Engineer: The target is an HD/PDEase domain-containing protein from Candidatus Colwellbacteria: MEIEIKNIIPLAQAFALKAFEECYTITVTNLKRPQIIHMQKVADLVWISGGTDEEIAAAWLHDTIEDTPITLNEIVKDFGETIGKIVKGTTDPKEFKTMPLAKRKTQQVERLSKEDTSVKKIKIADQISNMRQLAYDPTNEMTLKECEEYIESAKLVADACRGVSPLLDKLFLESYQRGVNRYKSTK

The starting design is a 63-residue minibinder: MRELTKEELRDLGKYIVQMEKNYDYNFDTALDNALFAYTGEPLEEVLSEEDYEIILEAYEESK

The two are predicted to dock like this:
Amino acid sequence: MEIEIKNIIPLAQAFALKAFEECYTITVTNLKRPQIIHMQKVADLVWISGGTDEEIAAAWLHDTIEDTPITLNEIVKDFGETIGKIVKGTTDPKEFKTMPLAKRKTQQVERLSKEDTSVKKIKIADQISNMRQLAYDPTNEMTLKECEEYIESAKLVADACRGVSPLLDKLFLESYQRGVNRYKSTK
Amino acid sequence: MRELTKEELRDLGKYIVQMEKNYDYNFDTALDNALFAYTGEPLEEVLSEEDYEIILEAYEESK
Repeated sequence: MEIEIKNIIPLAQAFALKAFEECYTITVTNLKRPQIIHMQKVADLVWISGGTDEEIAAAWLHDTIEDTPITLNEIVKDFGETIGKIVKGTTDPKEFKTMPLAKRKTQQVERLSKEDTSVKKIKIADQISNMRQLAYDPTNEMTLKECEEYIESAKLVADACRGVSPLLDKLFLESYQRGVNRYKSTK
Repeated sequence: MRELTKEELRDLGKYIVQMEKNYDYNFDTALDNALFAYTGEPLEEVLSEEDYEIILEAYEESK
């Protein structure tokens, strides 16, 4: 007896590979880091937390609207309304970018605190992946001060999303401590 | 999070089965990805033989 499994995850992976094919950063140790590596790590975190196929697929796609020319309509067309809604929820409104940093953080925290559990899972996983990278070998595009500010910003975002996965909450706290420890001696 | 519980090791076995069903990943790649997700550290020679056997047992039970 064969069980058919809906195979939207590899489709989302392939879509993301194409969308991010020219997206990368250079690290402070001068390594080229393709953005798709971050997408994979977020998807893996969502998967080990017991995420649904739609949540895992959305994790692969979560930065496409923010960082590439891909539109929400394209996501909905290829992946349906459920995945589209999740990807939209992980994307901050464009007007946030014109706000002073403090106001933007307040608005982001308030918005995320009201989001669905699927969005919160992906946002916590996003903070874990970014924090791990920042503690290990951050992008050369951030100053020391910006790294320190990111660590505290990530905590606020994770707190707004807390409670949807005990595993992700635990992994975030661990990654946060690594980040704090990395930058502790610089003071 | 350097040491995984028995429950986490069993979940890894299930995860590897799921990755084989959904991706073009082999066992070793799926194991590396899952271990990194749990630990935040690249796979090294960190797994004891006992831990590896727990993963394999759960993997075979889940296939």

How does it sit?

Analyst: Every structure and binding outcome here is computed, not measured. The binder's first helix lays Y15, Q18, M19 and N22 against target W47, with Y15 also hydrogen-bonding to target D44. Binder Y23 reaches target I9, Q13, W47 and W60. In the second helix, F36, A37 and Y38 cover target K41, D44, I48 and L167. Binder backbone there and in the next loop hydrogen-bonds to target R132 and R178, and binder E41 forms a salt bridge with R178.

Engineer: Does Q18D+N33V disrupt the binder's association with the target?

Analyst: Yes, it is predicted to, severely. Binder D18 keeps the contacts with target W47, and V33 settles against target D44, but binder Y15 and Y23 lose their packing on the target's tryptophans. Placing a greasy valine beside a carboxylate may also cost something.

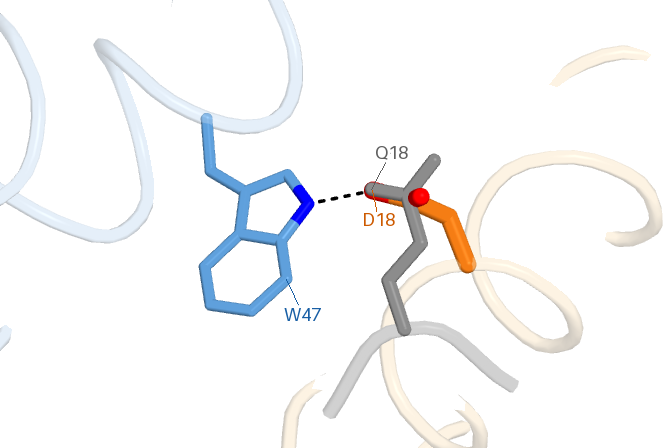
Q18D beside target W47, with the old side chain gray, the new one orange and target residues blue. Only one of the repeated predictions is pictured each time, with dashes for its possible hydrogen bonds; the text follows the consensus of the predictions, so the two can differ.

Engineer: I'm thinking about E8Q+A37V+E41D. Worth it?

Analyst: Probably not; predicted binding falls sharply, and no reliable pose emerges. Binder A37 normally sits against target D44 and I48, where a branched side chain may not fit, though any of these edits could contribute.

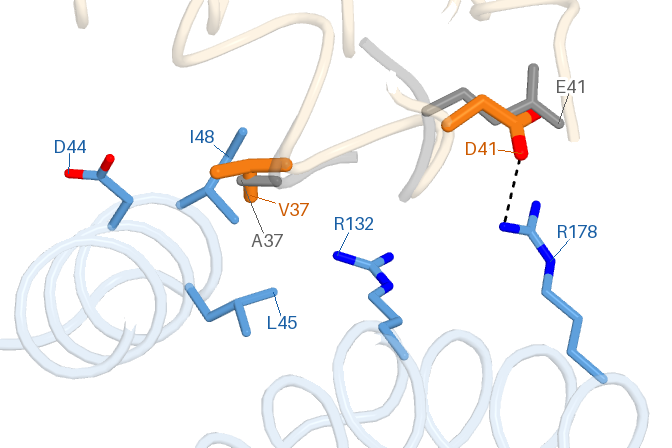
A37V and E41D with target D44, L45, I48, R132 and R178.

Engineer: Should I expect A37L+E41Y to leave binding intact, or change it?

Analyst: Expect a large change for the worse, with the binder's placement uncertain. Leucine adds bulk at 37, and tyrosine removes the charge that pairs with target R178.

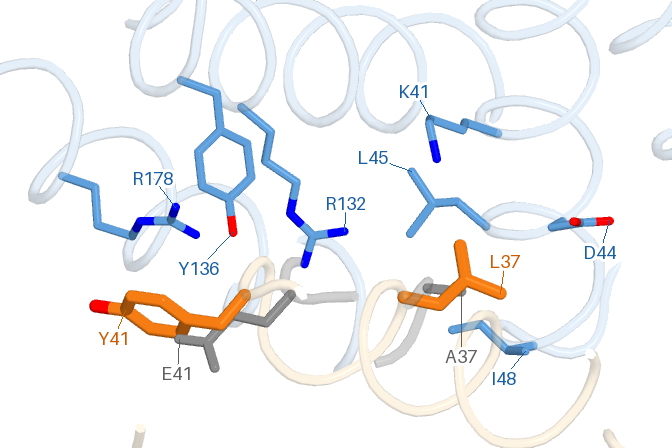
A37L and E41Y amid target residues including D44, I48 and R178.

Engineer: Would the binder bind better or worse after Y15F+T39D?

Analyst: Worse, by the prediction. Binder F15 still covers target W47 and I48 but lacks the hydroxyl that bonds to D44. Binder D39 keeps the backbone bond to target R178, though its added charge could also matter.

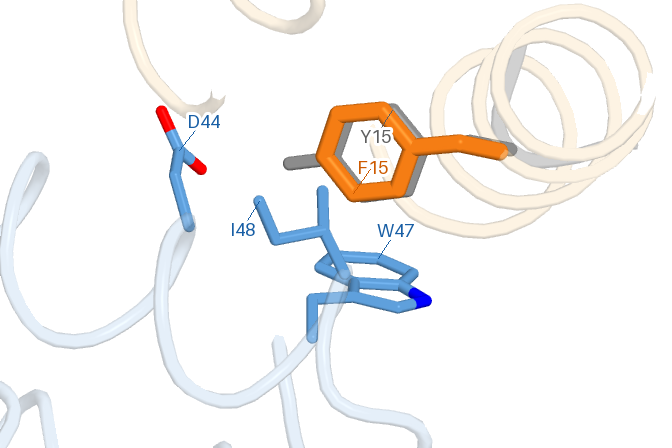
Y15F beside target D44, W47 and I48.

Engineer: Give me a call on E8G+Y15T+F36L: keep, cut, or indifferent?

Analyst: Cut; modelled binding is far weaker, without a dependable pose. The binder gives up aromatic rings that lie on target W47 and K41, and glycine may loosen its first helix.

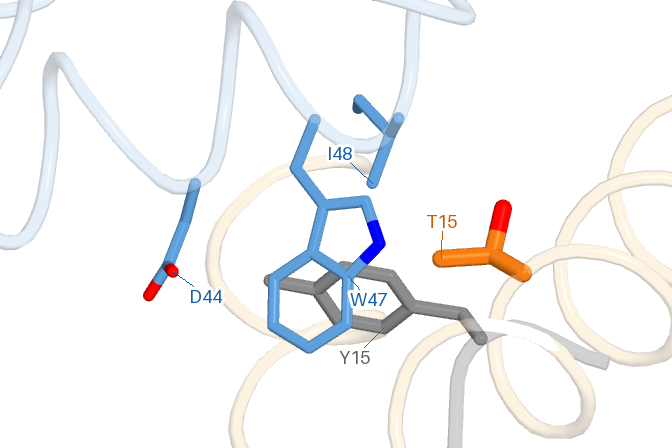
Y15T with target D44, W47 and I48.

Engineer: Can you tell me how binding shifts, if at all, with Y15D+E41D?

Analyst: It shifts strongly upward in the prediction, making this the best design so far. Binder D15 only grazes target W47 and I48, while the shorter D41 keeps the salt bridge to R178. Binder R2 gains packing on target E174, and binder N22 a hydrogen bond to target N7. The binder may be seating differently, but these contacts don't readily explain so large a gain, and neither edit is isolated.

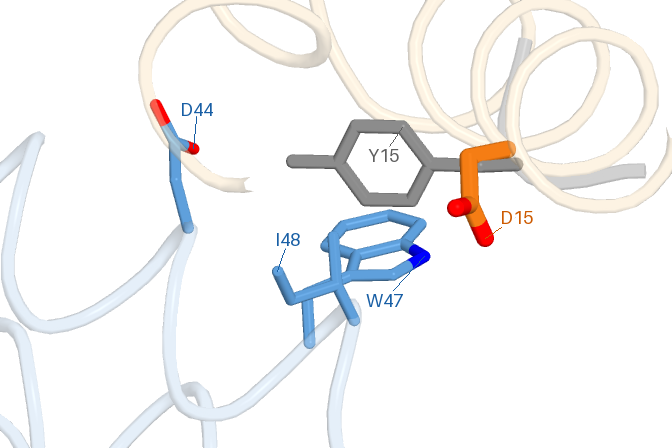
Y15D near target D44, W47 and I48.

Engineer: Building on Y15D+E41D, does N33K+A37R disrupt association?

Analyst: Yes, the predicted loss is large, and no pose is convincing. Binder N33 now hydrogen-bonds to target Q40, which lysine may not reproduce. Arginine at 37 could in principle pair with target D44, but probably lacks room.

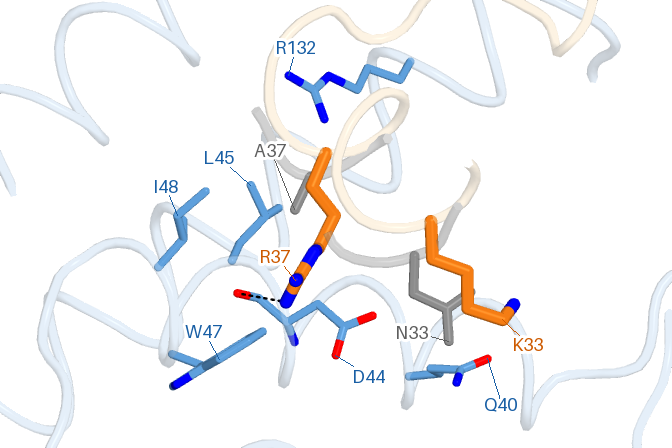
A37R and N33K with target residues including Q40, D44 and R132.

Engineer: Is M1Q+A37M+T39Y worth making?

Analyst: Probably not; expected binding drops steeply and the pose is unresolved. Binder M1 hardly meets the target by now, so I suspect the bulk at 37 and 39, where the backbone approaches target R132 and R178.

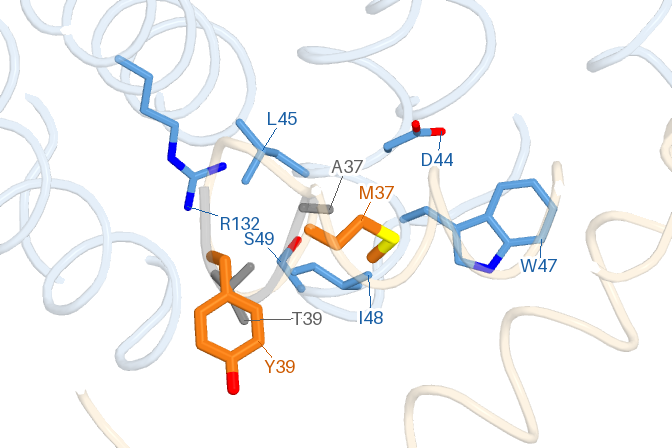
A37M and T39Y laid onto the earlier design's pose, near target D44, I48 and R132.

Engineer: Does R2L+G40W+D41E leave binding intact?

Analyst: No, it is predicted to be much worse, with no trustworthy pose. Leucine cannot keep binder R2's salt bridge to target E174. Tryptophan may also distort the loop where binder G40 bonds to target R178, since glycine permits backbone shapes other residues resist.

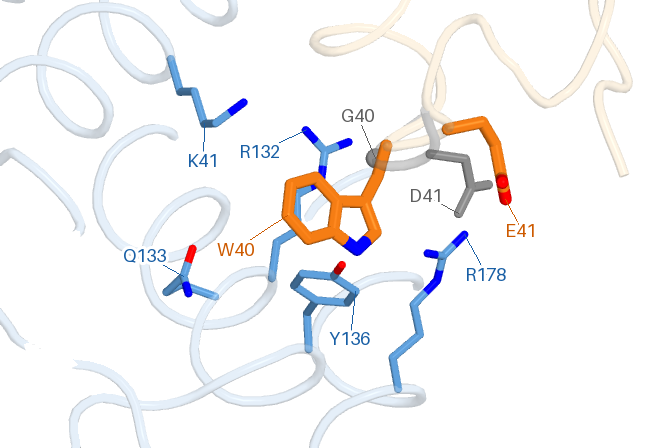
G40W and D41E with target residues including R132, Y136 and R178.

Engineer: Better or worse after E8K+D15F+Y25R?

Analyst: Much worse, the prediction says. Binder F15 covers target W47 and I48, and R25 forms a salt bridge with target D44. However, binder Q18 and N22 come off W47, so the new contacts may come at the expense of the first helix's fit.

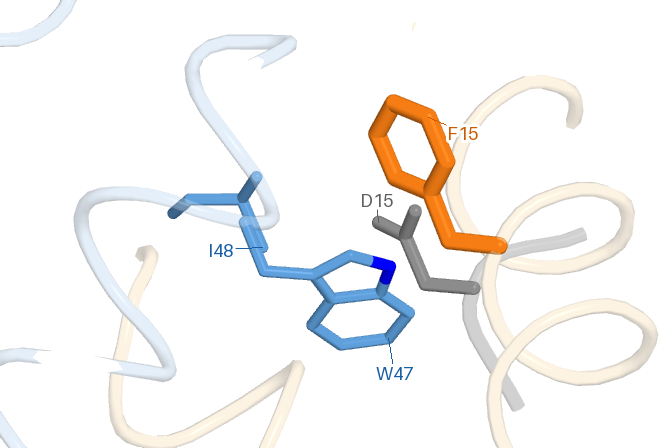
D15F beside target W47 and I48.

Engineer: What's your call on D15S+M19E?

Analyst: Cut; computed binding worsens greatly. Binder S15 gains contact with target W47, but E19 brings a negative charge close to target D44. That repulsion might explain why binder N22 and Y23 lose their packing on W47.

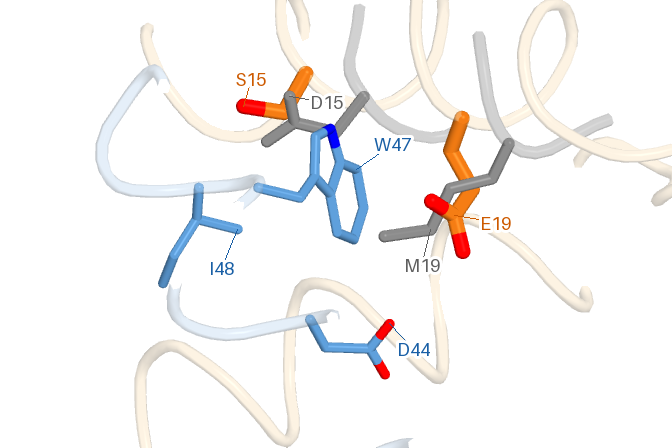
M19E and D15S with target D44, W47 and I48.

Engineer: How does binding shift with M19K+F27I+A37N?

Analyst: Far downward in the model, which finds no firm pose. Lysine puts a charge where binder M19 rests on target W47, and asparagine enlarges position 37. Binder F27 makes no lasting target contact, so its replacement might act through the fold.

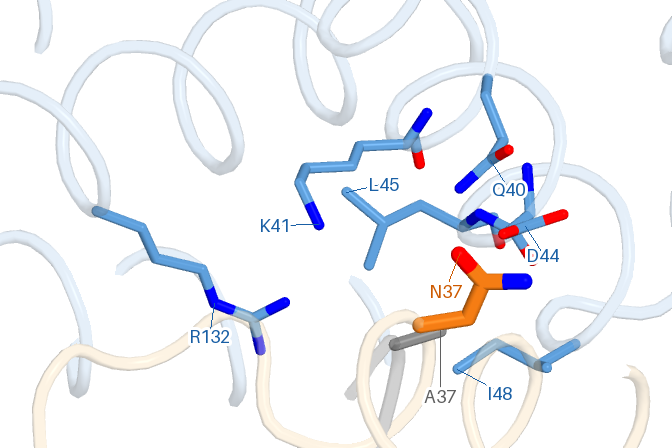
A37N laid onto the earlier design's pose, near target D44, I48 and R132.

Engineer: Does D15Q+N33T+F36H disrupt association?

Analyst: Yes, a heavy loss is predicted. Binder Q15 reaches target I48, but T33 trades the hydrogen bond to target Q40 for contact with D44. Binder H36 hydrogen-bonds to target K41, losing phenylalanine's packing and the backbone bond to R132. The lysine's hydrocarbon stem may prefer a nonpolar ring.

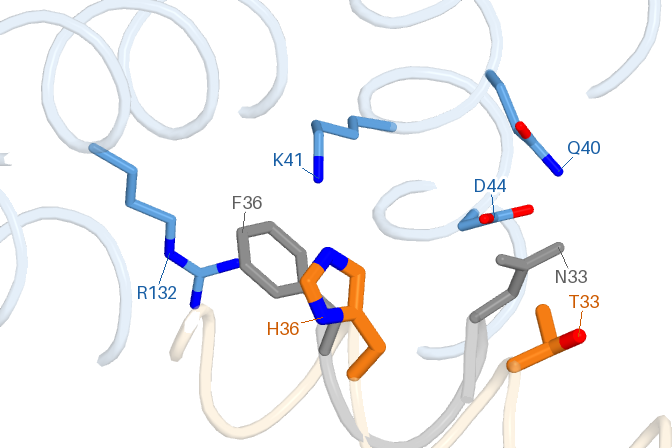
F36H and N33T with target Q40, K41, D44 and R132.

Engineer: I'm considering R2Y+N22Y+A34L. Worth it?

Analyst: Probably, yes. A gain in binding is predicted, so this becomes the best design so far. Binder Y22 gives up the bond to target N7 but spans I9, W47 and D53, hydrogen-bonding to D53. Binder Y2 leaves target K170 and E174 for L171, removing both a like-charge pairing and a salt bridge. Binder L34 just brushes target I48, and binder D15 now bonds to and rests on target W47. Y22's ring and hydroxyl look well matched to that mixed surface, but the credit belongs to the set.

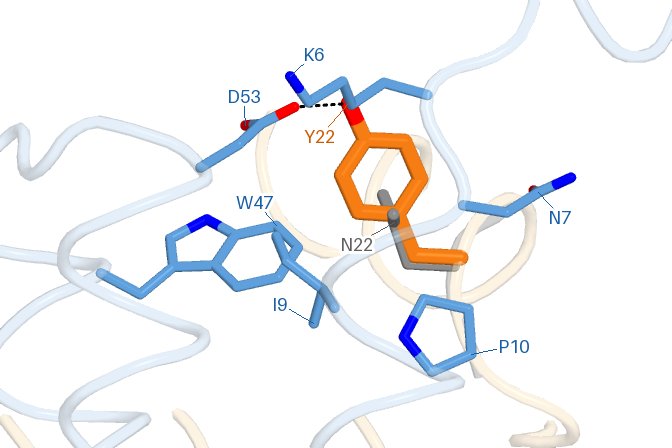
N22Y with target residues including I9, W47 and D53.

Engineer: With those carried forward, should I expect M19Q+K21E to change binding?

Analyst: Expect it to stay about the same, so the best design so far stands. Binder Q19 keeps the packing on target W47 and adds a hydrogen bond to D44, while position 21 stays clear of the target. A neutral amide seems tolerated beside D44, where glutamate meets a like charge.

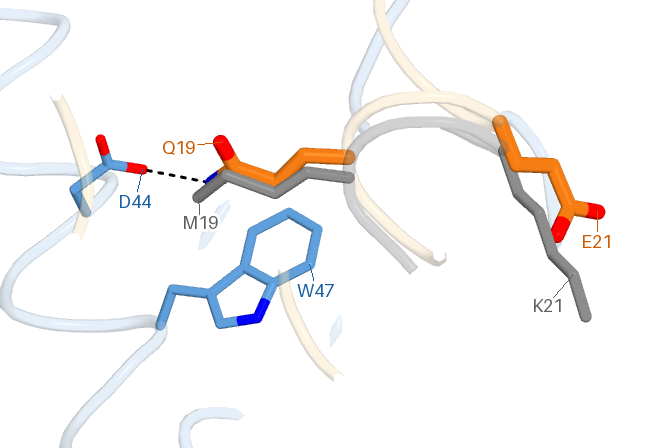
M19Q and K21E, shown with target D44 and W47.

Engineer: Would binding be better or worse after Q18S+A37V?

Analyst: Far worse, according to the model. Binder S18 still touches target W47, and V37 adds contact with target L45. Yet binder F36 loses its backbone bond to target R132, and binder D15 its packing on W47. Valine may wedge the helices apart, although serine could share the blame.

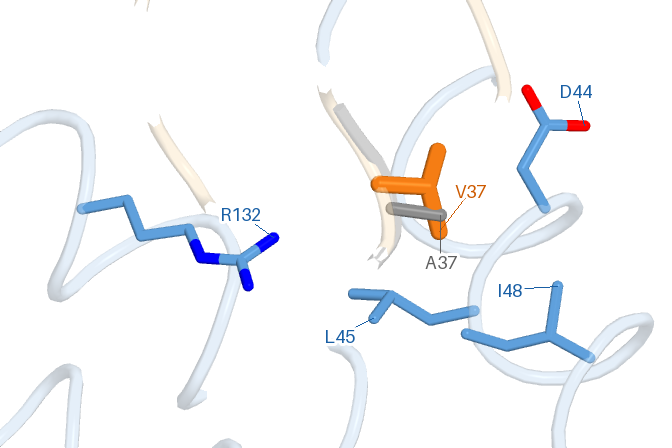
A37V with target D44, L45, I48 and R132.

Engineer: Keep, cut, or indifferent on Q18E+Y22H+N33G?

Analyst: Cut; predicted binding falls a long way. Binder E18 stays on target W47, but H22 loses the reach across target I9, W47 and D53, and G33 cannot make the bond to target Q40. Binder Y23 also comes away from target W60. Both polar and aromatic anchoring seem to suffer.

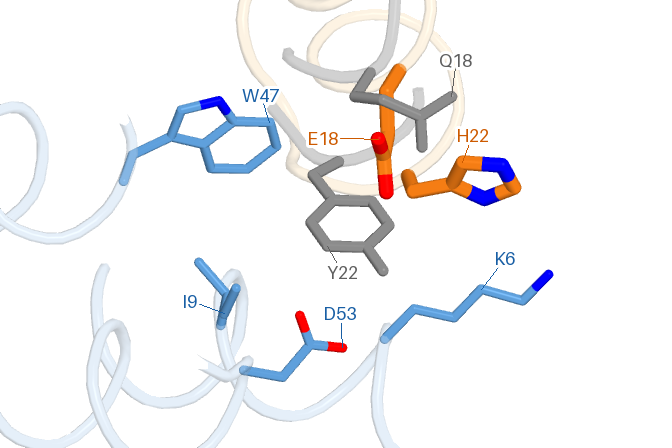
Y22H and Q18E with target K6, I9, W47 and D53.

Engineer: Which design comes out best overall?

Analyst: The one carrying R2Y+Y15D+N22Y+A34L+E41D, with a confidently modelled interface and predicted binding far above the start: MYELTKEELRDLGKDIVQMEKYYDYNFDTALDNLLFAYTGDPLEEVLSEEDYEIILEAYEESK

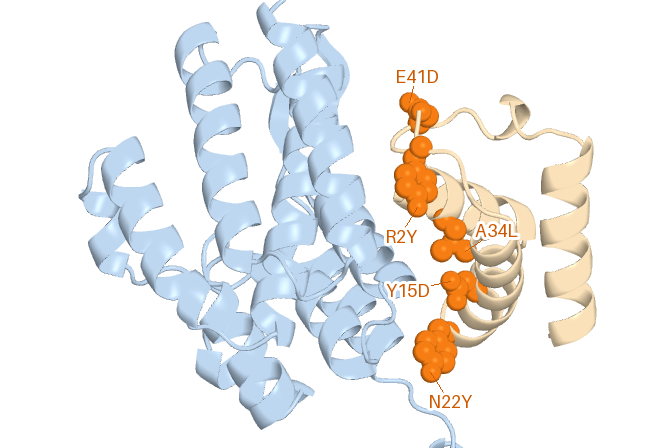
The final complex, with the target pale blue, the binder pale orange and side chains that differ from the start as orange spheres.

Engineer: So what does this target want from a binder?

Analyst: The predictions favor covering target W47 with binder D15, Q18, M19 or Q19, and tyrosines at 22 and 23, whose hydrogen bonds reach target D53 and W60. Along the second helix they favor N33 for target Q40, a nonpolar ring at 36 against K41, alanine at 37, and Y38 on I48 and L167. Beyond it, they favor keeping T39, G40 and an acidic D41 at target R178, with binder Y2 on target L171.

They argue against enlarging binder position 37, since every variant that does so fares far worse. Negative charge at 19, a bulky residue at 40, and new contacts that displace the packing on target W47 also look unfavorable. Because every round combines edits, each single-position preference remains an inference.